# Recognizing a mixed nonpolar and acidic surface on a Pseudomonas response regulator

A site that mixes leucine, valine and proline with glutamate and aspartate poses a double problem: a binder must cover the hydrocarbon while leaving each carboxylate either water or a polar partner. Here the site belonged to a response regulator from an unclassified Pseudomonas, a protein containing CheY-like receiver, AAA-type ATPase and DNA-binding domains.

The target sequence used was: MDYTVRVLLVEDEPVLGELMVDLLQEMNLRVTLAATADQGRQLFCSAPEKWGLVVTDVRTPGHSDGCDLAWDVEQACRRTPLLVCSGFMVDTIDLPPSANVLSKPWSLEAFEARVHTLLSPRRRDDDEQAAGFTSPAMA

The starting design, a 72-residue helical minibinder, was: SRSERRESYIFRFLEKVIEDKEELEEVIRKLREEGDEEEKEEIIEEIRELRERILSFSAAIATLSERIERSQ

Predicted starting complex, target first:
Amino acid sequence: MDYTVRVLLVEDEPVLGELMVDLLQEMNLRVTLAATADQGRQLFCSAPEKWGLVVTDVRTPGHSDGCDLAWDVEQACRRTPLLVCSGFMVDTIDLPPSANVLSKPWSLEAFEARVHTLLSPRRRDDDEQAAGFTSPAMA
Amino acid sequence: SRSERRESYIFRFLEKVIEDKEELEEVIRKLREEGDEEEKEEIIEEIRELRERILSFSAAIATLSERIERSQ
Repeated sequence: MDYTVRVLLVEDEPVLGELMVDLLQEMNLRVTLAATADQGRQLFCSAPEKWGLVVTDVRTPGHSDGCDLAWDVEQACRRTPLLVCSGFMVDTIDLPPSANVLSKPWSLEAFEARVHTLLSPRRRDDDEQAAGFTSPAMA
Repeated sequence: SRSERRESYIFRFLEKVIEDKEELEEVIRKLREEGDEEEKEEIIEEIRELRERILSFSAAIATLSERIERSQ
């Protein structure tokens, strides 16, 4: 039975990453932590449908950064919620229109609140509501 | 306990803040001595990264401290 939202979390600072995993798990989320955007991109692109939320820093070690991951998420066209944690001014980095930005410095409470907001019920299921009852109750 | 875990994170973040502040002082010293503009730009980026980390750790410490106070 698949009951939990799976989060892809990209954070290269190991203590902060560990804490963020704990916080998300307390919210009843299943978390996969990647230390780099390169790892995060591999995980996302191999199974884009697996993820109910992507959370990433902009800068991580390696070849790619969190902006590259953000564009992978946008290009999958699945409307996966995307939270980008940035110390940069938004107009100085290349992010897709769907990205939600949490500016550094941010409190853990702000992080938790933003995740909660992004995962709240919304219109992504509205297109299927018309088929929610086949008319046998009326027949 | 929850408070003990939060305290453990606070001490780990404080240790990292101290380390990053010491590194920041050294990098600022390098910037003052450097004459090459391309090298200066690399050092400025290092400073930005260290500042960002220190601020993130400090914000985490503040929230964890507040939660400990509320649970007491």

Nothing was measured experimentally; all structures and binding effects were computational predictions. Each variant was built from, and compared with, the best design so far, called the reference. Residues belong to the binder unless marked as the target's.

## 1. Tyr9His/Glu22Val/Thr63Asn

This variant scored below the starting design. His9 kept tyrosine's hydrogen bond to target Asp22 but no longer reached target Val15, which may have contributed. Asn63 gained a hydrogen bond to the backbone of target Leu108, while binder position 22 made no lasting contact before or after.

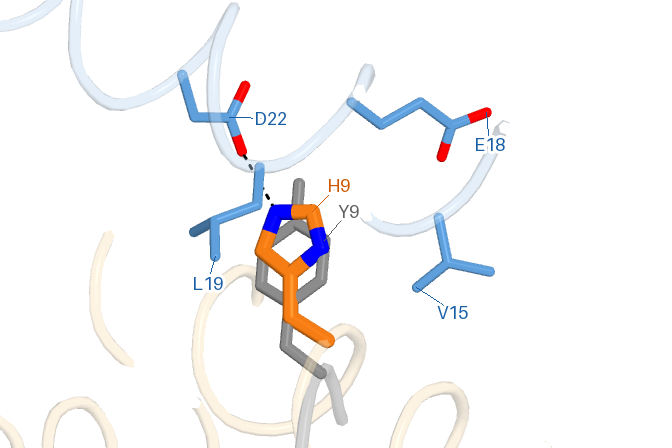
Tyr9His, with the old side chain in gray, the new in orange, and target Val15, Glu18, Leu19 and Asp22 in blue. In every panel, a dashed line is a polar contact in that particular model; a bond that most other predictions lack is treated as absent in the text.

## 2. Tyr9Asn/Phe13Asn/Arg67Leu

These mutations were predicted to be very harmful. In the reference, the two rings together covered target Val15, Leu16 and Leu19, and Arg67 paired with target Glu112. The variant could not be placed reliably, plausibly because small, polar asparagines cover hydrocarbon poorly.

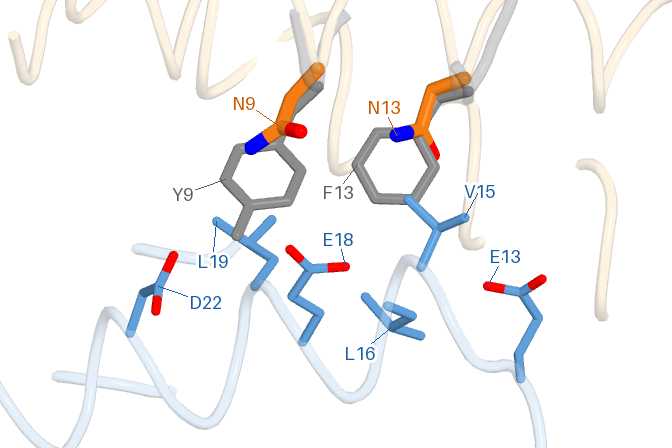
Tyr9Asn and Phe13Asn, laid onto the reference pose, beside target Val15, Leu16, Leu19 and Asp22.

## 3. Lys16Phe/Glu49Met/Glu66Arg

This combination was expected to reduce affinity. Arg66 turned a like-charge encounter with target Glu109 into a salt bridge. However, Phe16 and Met49 offered only packing in place of salt bridges to target Glu13 and Arg59, losses that perhaps outweighed the gain.

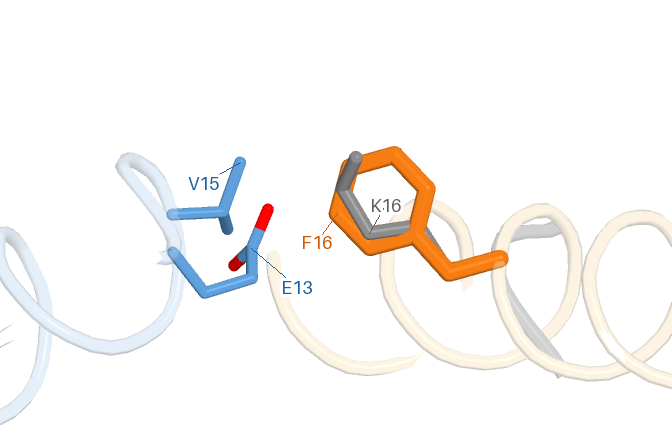
Lys16Phe beside target Glu13 and Val15.

## 4. Glu45Lys/Glu49Arg/Leu64Ile

The variant scored far below the reference. Both glutamates had paired with target Arg59, and their positive replacements, presumably repelled, found no stable partner. Ile64 also lost target Leu19 while keeping target Leu108, so charge was not the only possible cause.

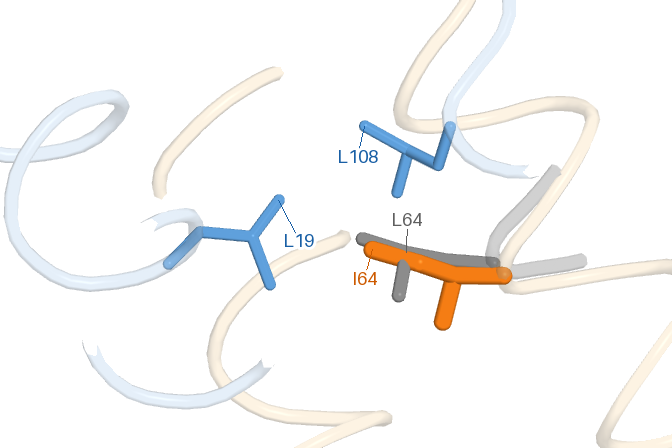
Leu64Ile beside target Leu19 and Leu108.

## 5. Thr63Asn

Alone, Thr63Asn was predicted to be helpful, and this variant became the reference. Threonine had simply rested against target Leu108. Asparagine kept that contact, touched target Ser107 and hydrogen-bonded to the backbone of target Leu108, probably because its amide reaches farther than a hydroxyl. The setback in variant 1 therefore seemed to involve the accompanying mutations.

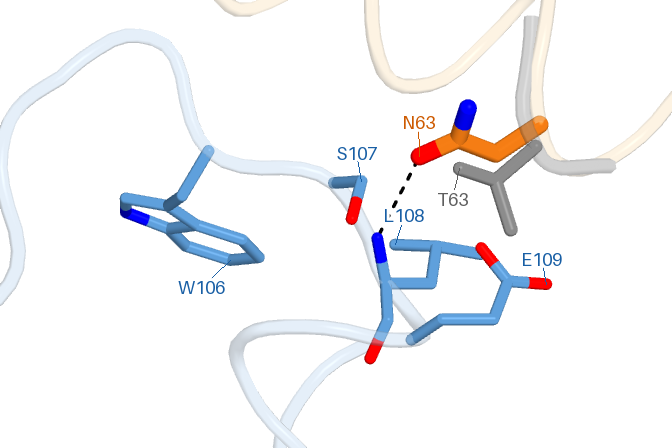
Thr63Asn with target Trp106, Ser107, Leu108 and Glu109.

## 6. Tyr9Gln/Glu45Tyr/Leu64Phe

A large reduction in affinity was expected from this set. Gln9 still hydrogen-bonded to target Asp22 but lost the ring's packing, and Tyr45 touched target Arg59 without a complementary charge. Phe64 retained target Leu19 and Leu108, yet the binder shifted, possibly to accommodate its bulk.

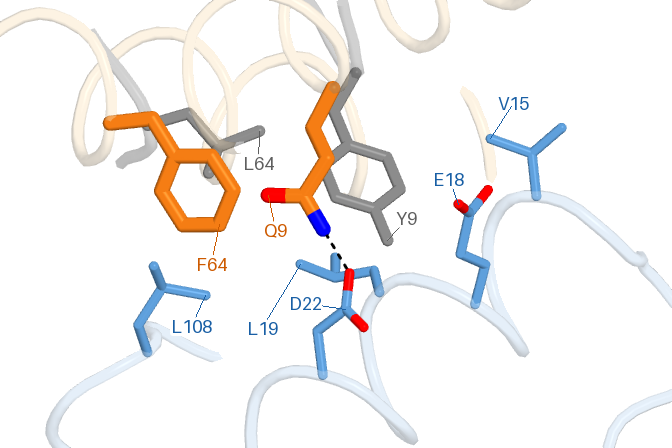
Tyr9Gln and Leu64Phe with target Val15, Glu18, Leu19, Asp22 and Leu108.

## 7. Tyr9Arg/Glu45Trp/Arg67Phe

This variant scored far below the reference. It removed the ring at position 9 and the charges that had paired with target Arg59, Glu109 and Glu112. No dependable binding geometry emerged, so new contacts could not be assessed.

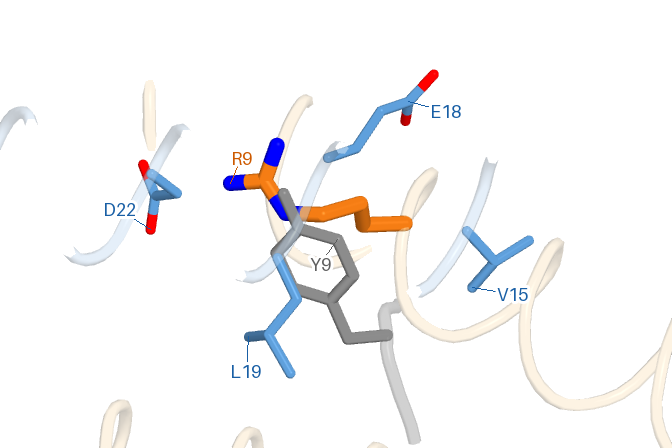
Tyr9Arg near target Val15, Glu18, Leu19 and Asp22.

## 8. Leu64Phe

By itself, Leu64Phe was predicted to be severely harmful. Leucine had fitted against target Leu19 and Leu108, whereas phenylalanine left the binder's placement uncertain. Both are hydrophobic, so size or shape was the likely difficulty.

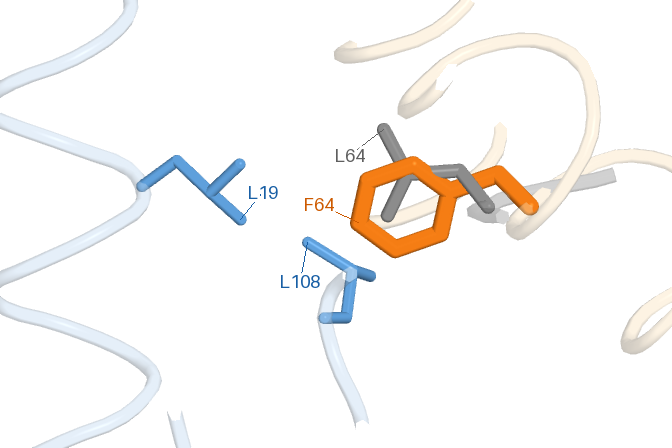
Leu64Phe near target Leu19 and Leu108.

## 9. Arg5Asp/Leu55Ile/Phe57Leu

These mutations were expected to reduce affinity sharply. Arg5 had paired with target Asp22, Leu55 had grazed target Pro105, and Phe57 had lain against target Glu13. The new complex was too uncertain to interpret, although an aspartate facing acidic residues was a reasonable suspect.

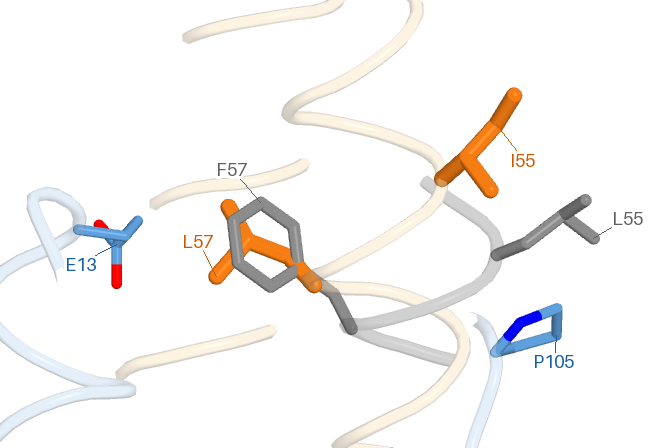
Phe57Leu and Leu55Ile with target Glu13 and Pro105.

## 10. Lys16Arg

Lys16Arg scored about level with the reference and was not retained. Like lysine, arginine formed a salt bridge with target Glu13 and touched target Val15, suggesting that either long, positive side chain could serve.

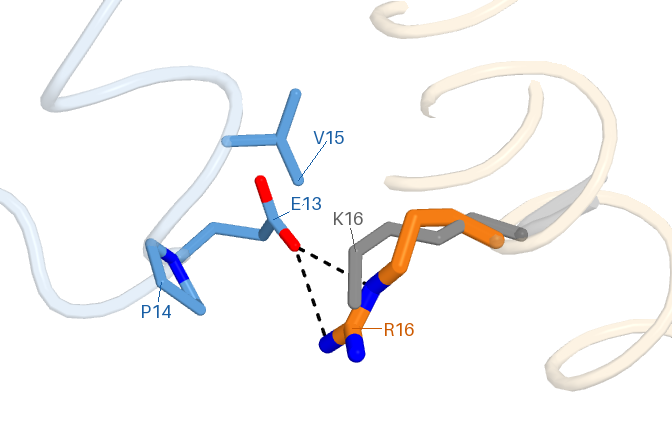
Lys16Arg beside target Glu13, Pro14 and Val15.

## 11. Ala60Leu

This mutation was predicted to be harmless but no improvement, leaving the reference unchanged. Alanine had only brushed target Leu19, while leucine reached target Trp106. There was apparently room for more hydrocarbon, without a clear reward for it.

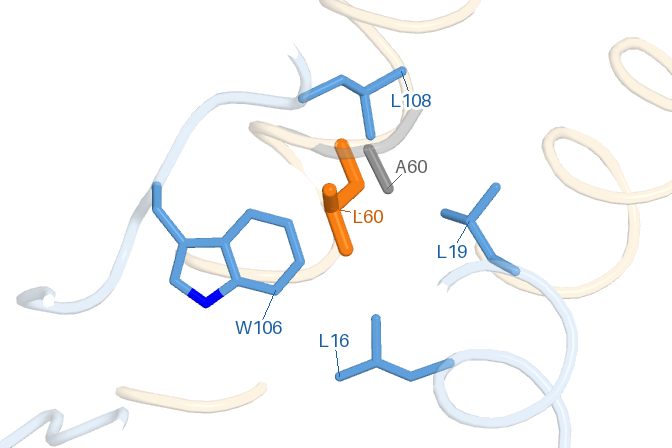
Ala60Leu among target Leu16, Leu19, Trp106 and Leu108.

## 12. Leu64Val

Leu64Val was expected to reduce affinity. The shorter side chain kept target Leu19 but lost target Leu108, and the hydrogen bond from Asn63 moved to the backbone of target Trp106. Together with variant 8, this suggested a narrow tolerance for size at position 64.

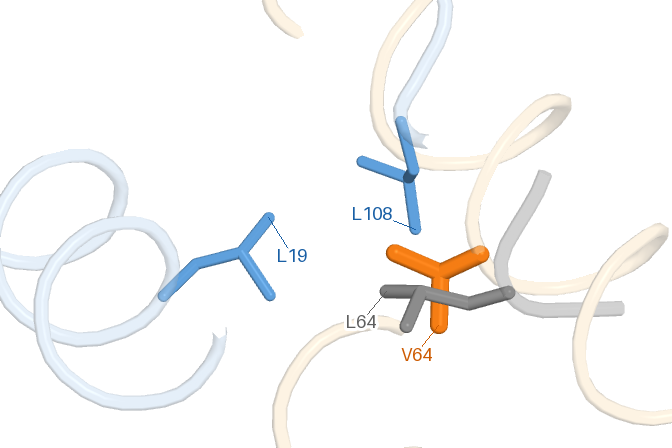
Leu64Val beside target Leu19 and Leu108.

## 13. Tyr9Phe/Arg12Phe/Phe13Met

The variant scored far below the reference. Phe9 lost tyrosine's hydrogen bonds, Phe12 gave up the salt bridge to target Glu18, and Met13 held target Leu19 but not target Val15 or Leu16. Polar pairing and nonpolar coverage declined together, and their effects could not be separated.

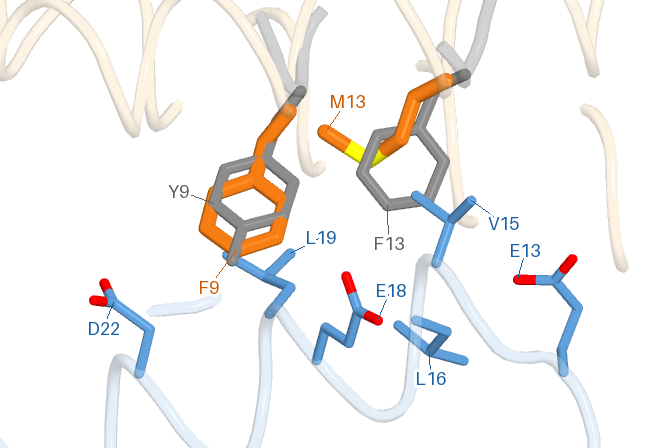
Tyr9Phe and Phe13Met with target Val15, Leu16, Glu18, Leu19 and Asp22.

## 14. Tyr9Phe/Glu49Phe/Ala60Leu

This set was expected to enhance affinity and was carried forward. Leu60 now lay against target Leu19, Trp106 and Leu108. Phe9 packed along target Glu18, Leu19 and Asp22 without hydrogen bonds, and Phe49 stayed against target Arg59, although the salt bridges from positions 45 and 49 disappeared.

Better nonpolar packing may have repaid the polar losses, but no single mutation could be credited. The result also cast suspicion on positions 12 and 13 in the preceding variant.

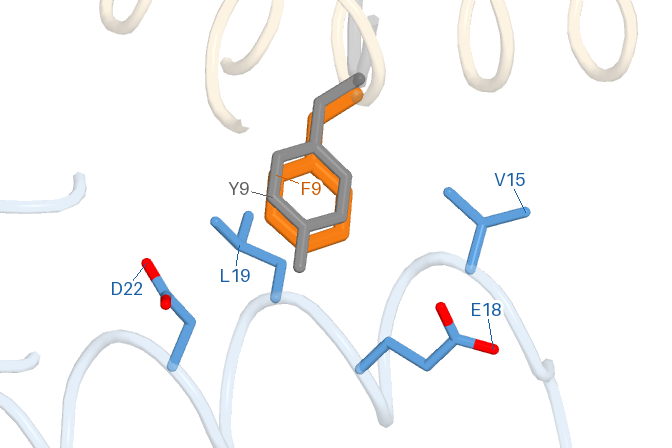
Tyr9Phe beside target Val15, Glu18, Leu19 and Asp22.

## 15. Phe13Leu/Lys16Arg/Leu64Phe

Against the new reference, these mutations were predicted to be very harmful. Arg16 gained a salt bridge to target Glu13, but Leu13 lost target Leu16 and Leu19. Phe64, already unfavorable alone, touched target Leu19 and Leu108 and may have shared the blame.

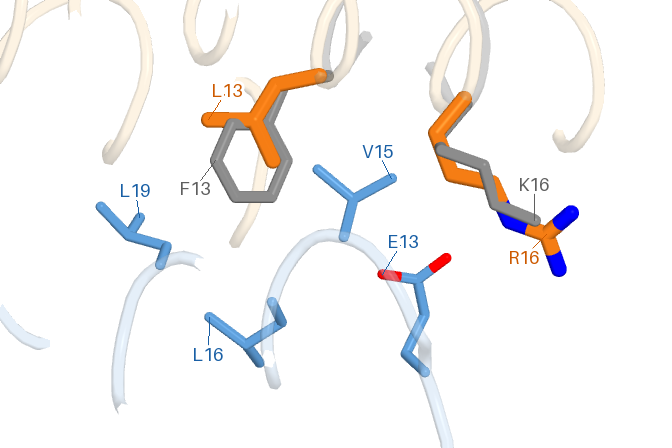
Phe13Leu and Lys16Arg with target Glu13, Val15, Leu16 and Leu19.

## 16. Phe49Trp/Glu52Asn/Ser56Leu

This variant scored much the same as the reference, which stayed in place. Trp49 preserved the contact with target Arg59, while Asn52 drew back from target Gly87. Leu56 extended serine's contact with target Pro105 to target Lys104 and Trp106, without evident net benefit.

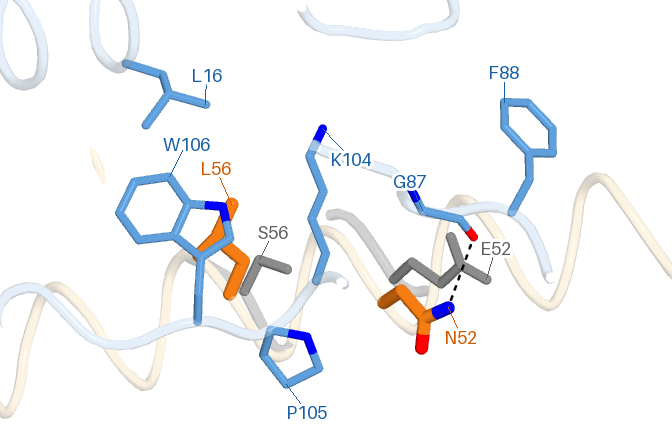
Ser56Leu and Glu52Asn near target Gly87, Lys104, Pro105 and Trp106.

## 17. Leu64Phe

In this background too, Leu64Phe was expected to reduce affinity greatly. The ring added target Leu19 to leucine's contact with target Leu108, while Phe9 lost target Asp22 and Arg67 lost its salt bridge to target Glu109. Crowding was plausible, but these changes did not readily explain so large a penalty.

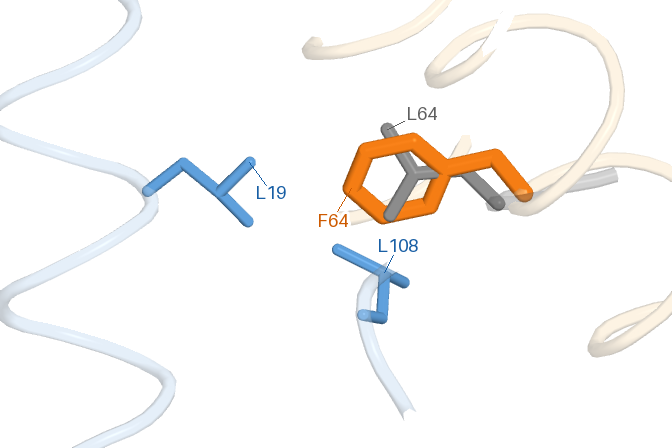
Leu64Phe with target Leu19 and Leu108.

## 18. Lys16Arg/Glu52Val/Ala59Val

Together these mutations were predicted to be helpful, and all were kept. Val59 reached target Pro105, where alanine had made no lasting contact. Arg16 paired with target Glu13, which lysine had scarcely touched in this reference. Val52 only skimmed target Gly87 and Lys104, loosening glutamate's packing on the former. Lys16Arg had been neutral in an earlier background, so the source of the gain remained unresolved.

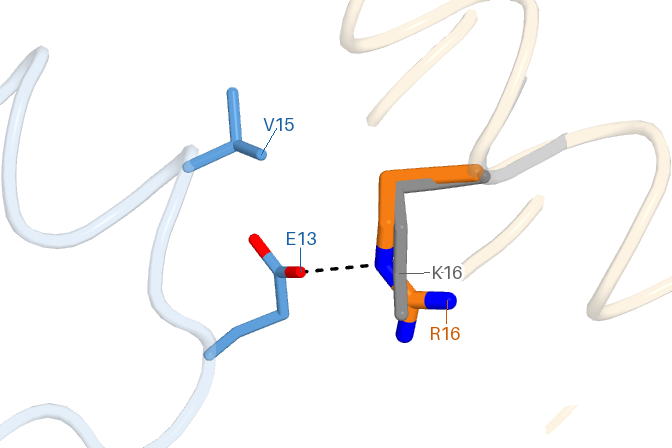
Lys16Arg beside target Glu13 and Val15.

## The resulting design and the target's preferences

Variant 18 was the best overall and scored far above the start. It carried Tyr9Phe/Lys16Arg/Glu49Phe/Glu52Val/Ala59Val/Ala60Leu/Thr63Asn.

Its sequence was: SRSERRESFIFRFLERVIEDKEELEEVIRKLREEGDEEEKEEIIEEIRFLRVRILSFSVLIANLSERIERSQ

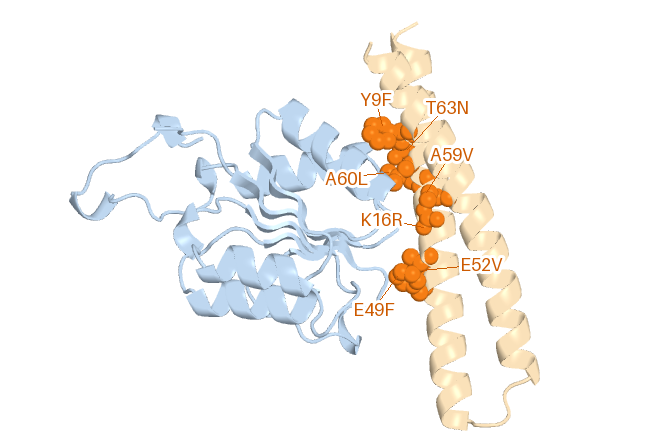
The final complex, with the target in pale blue, the binder in pale orange and side chains that differ from the start as orange spheres.

On the first helix, the predictions favored hydrophobic aromatic rings at positions 9 and 13, together covering target Val15, Leu16 and Leu19. Positive side chains complemented the surrounding acids: Arg2 and Arg5 toward target Asp22 and Glu26, Arg12 toward target Glu18, and Arg16 toward target Glu13.

On the second helix, they favored leucine at 64 against target Leu108 and asparagine at 63 to hydrogen-bond to that residue's backbone, both supported by single mutations. Val59 on target Pro105, Leu60 on target Leu19, Trp106 and Leu108, and Phe49 on target Arg59 were favored only within combinations. Arg67 supplied the partner for target Glu112.

The predictions argued most directly against phenylalanine or valine at 64. Less certainly, because the evidence came from combined mutations, they disfavored strongly polar replacements at 9, loss of the ring at 13, positive charges facing target Arg59, and removal of the positive charges that met the target's carboxylates.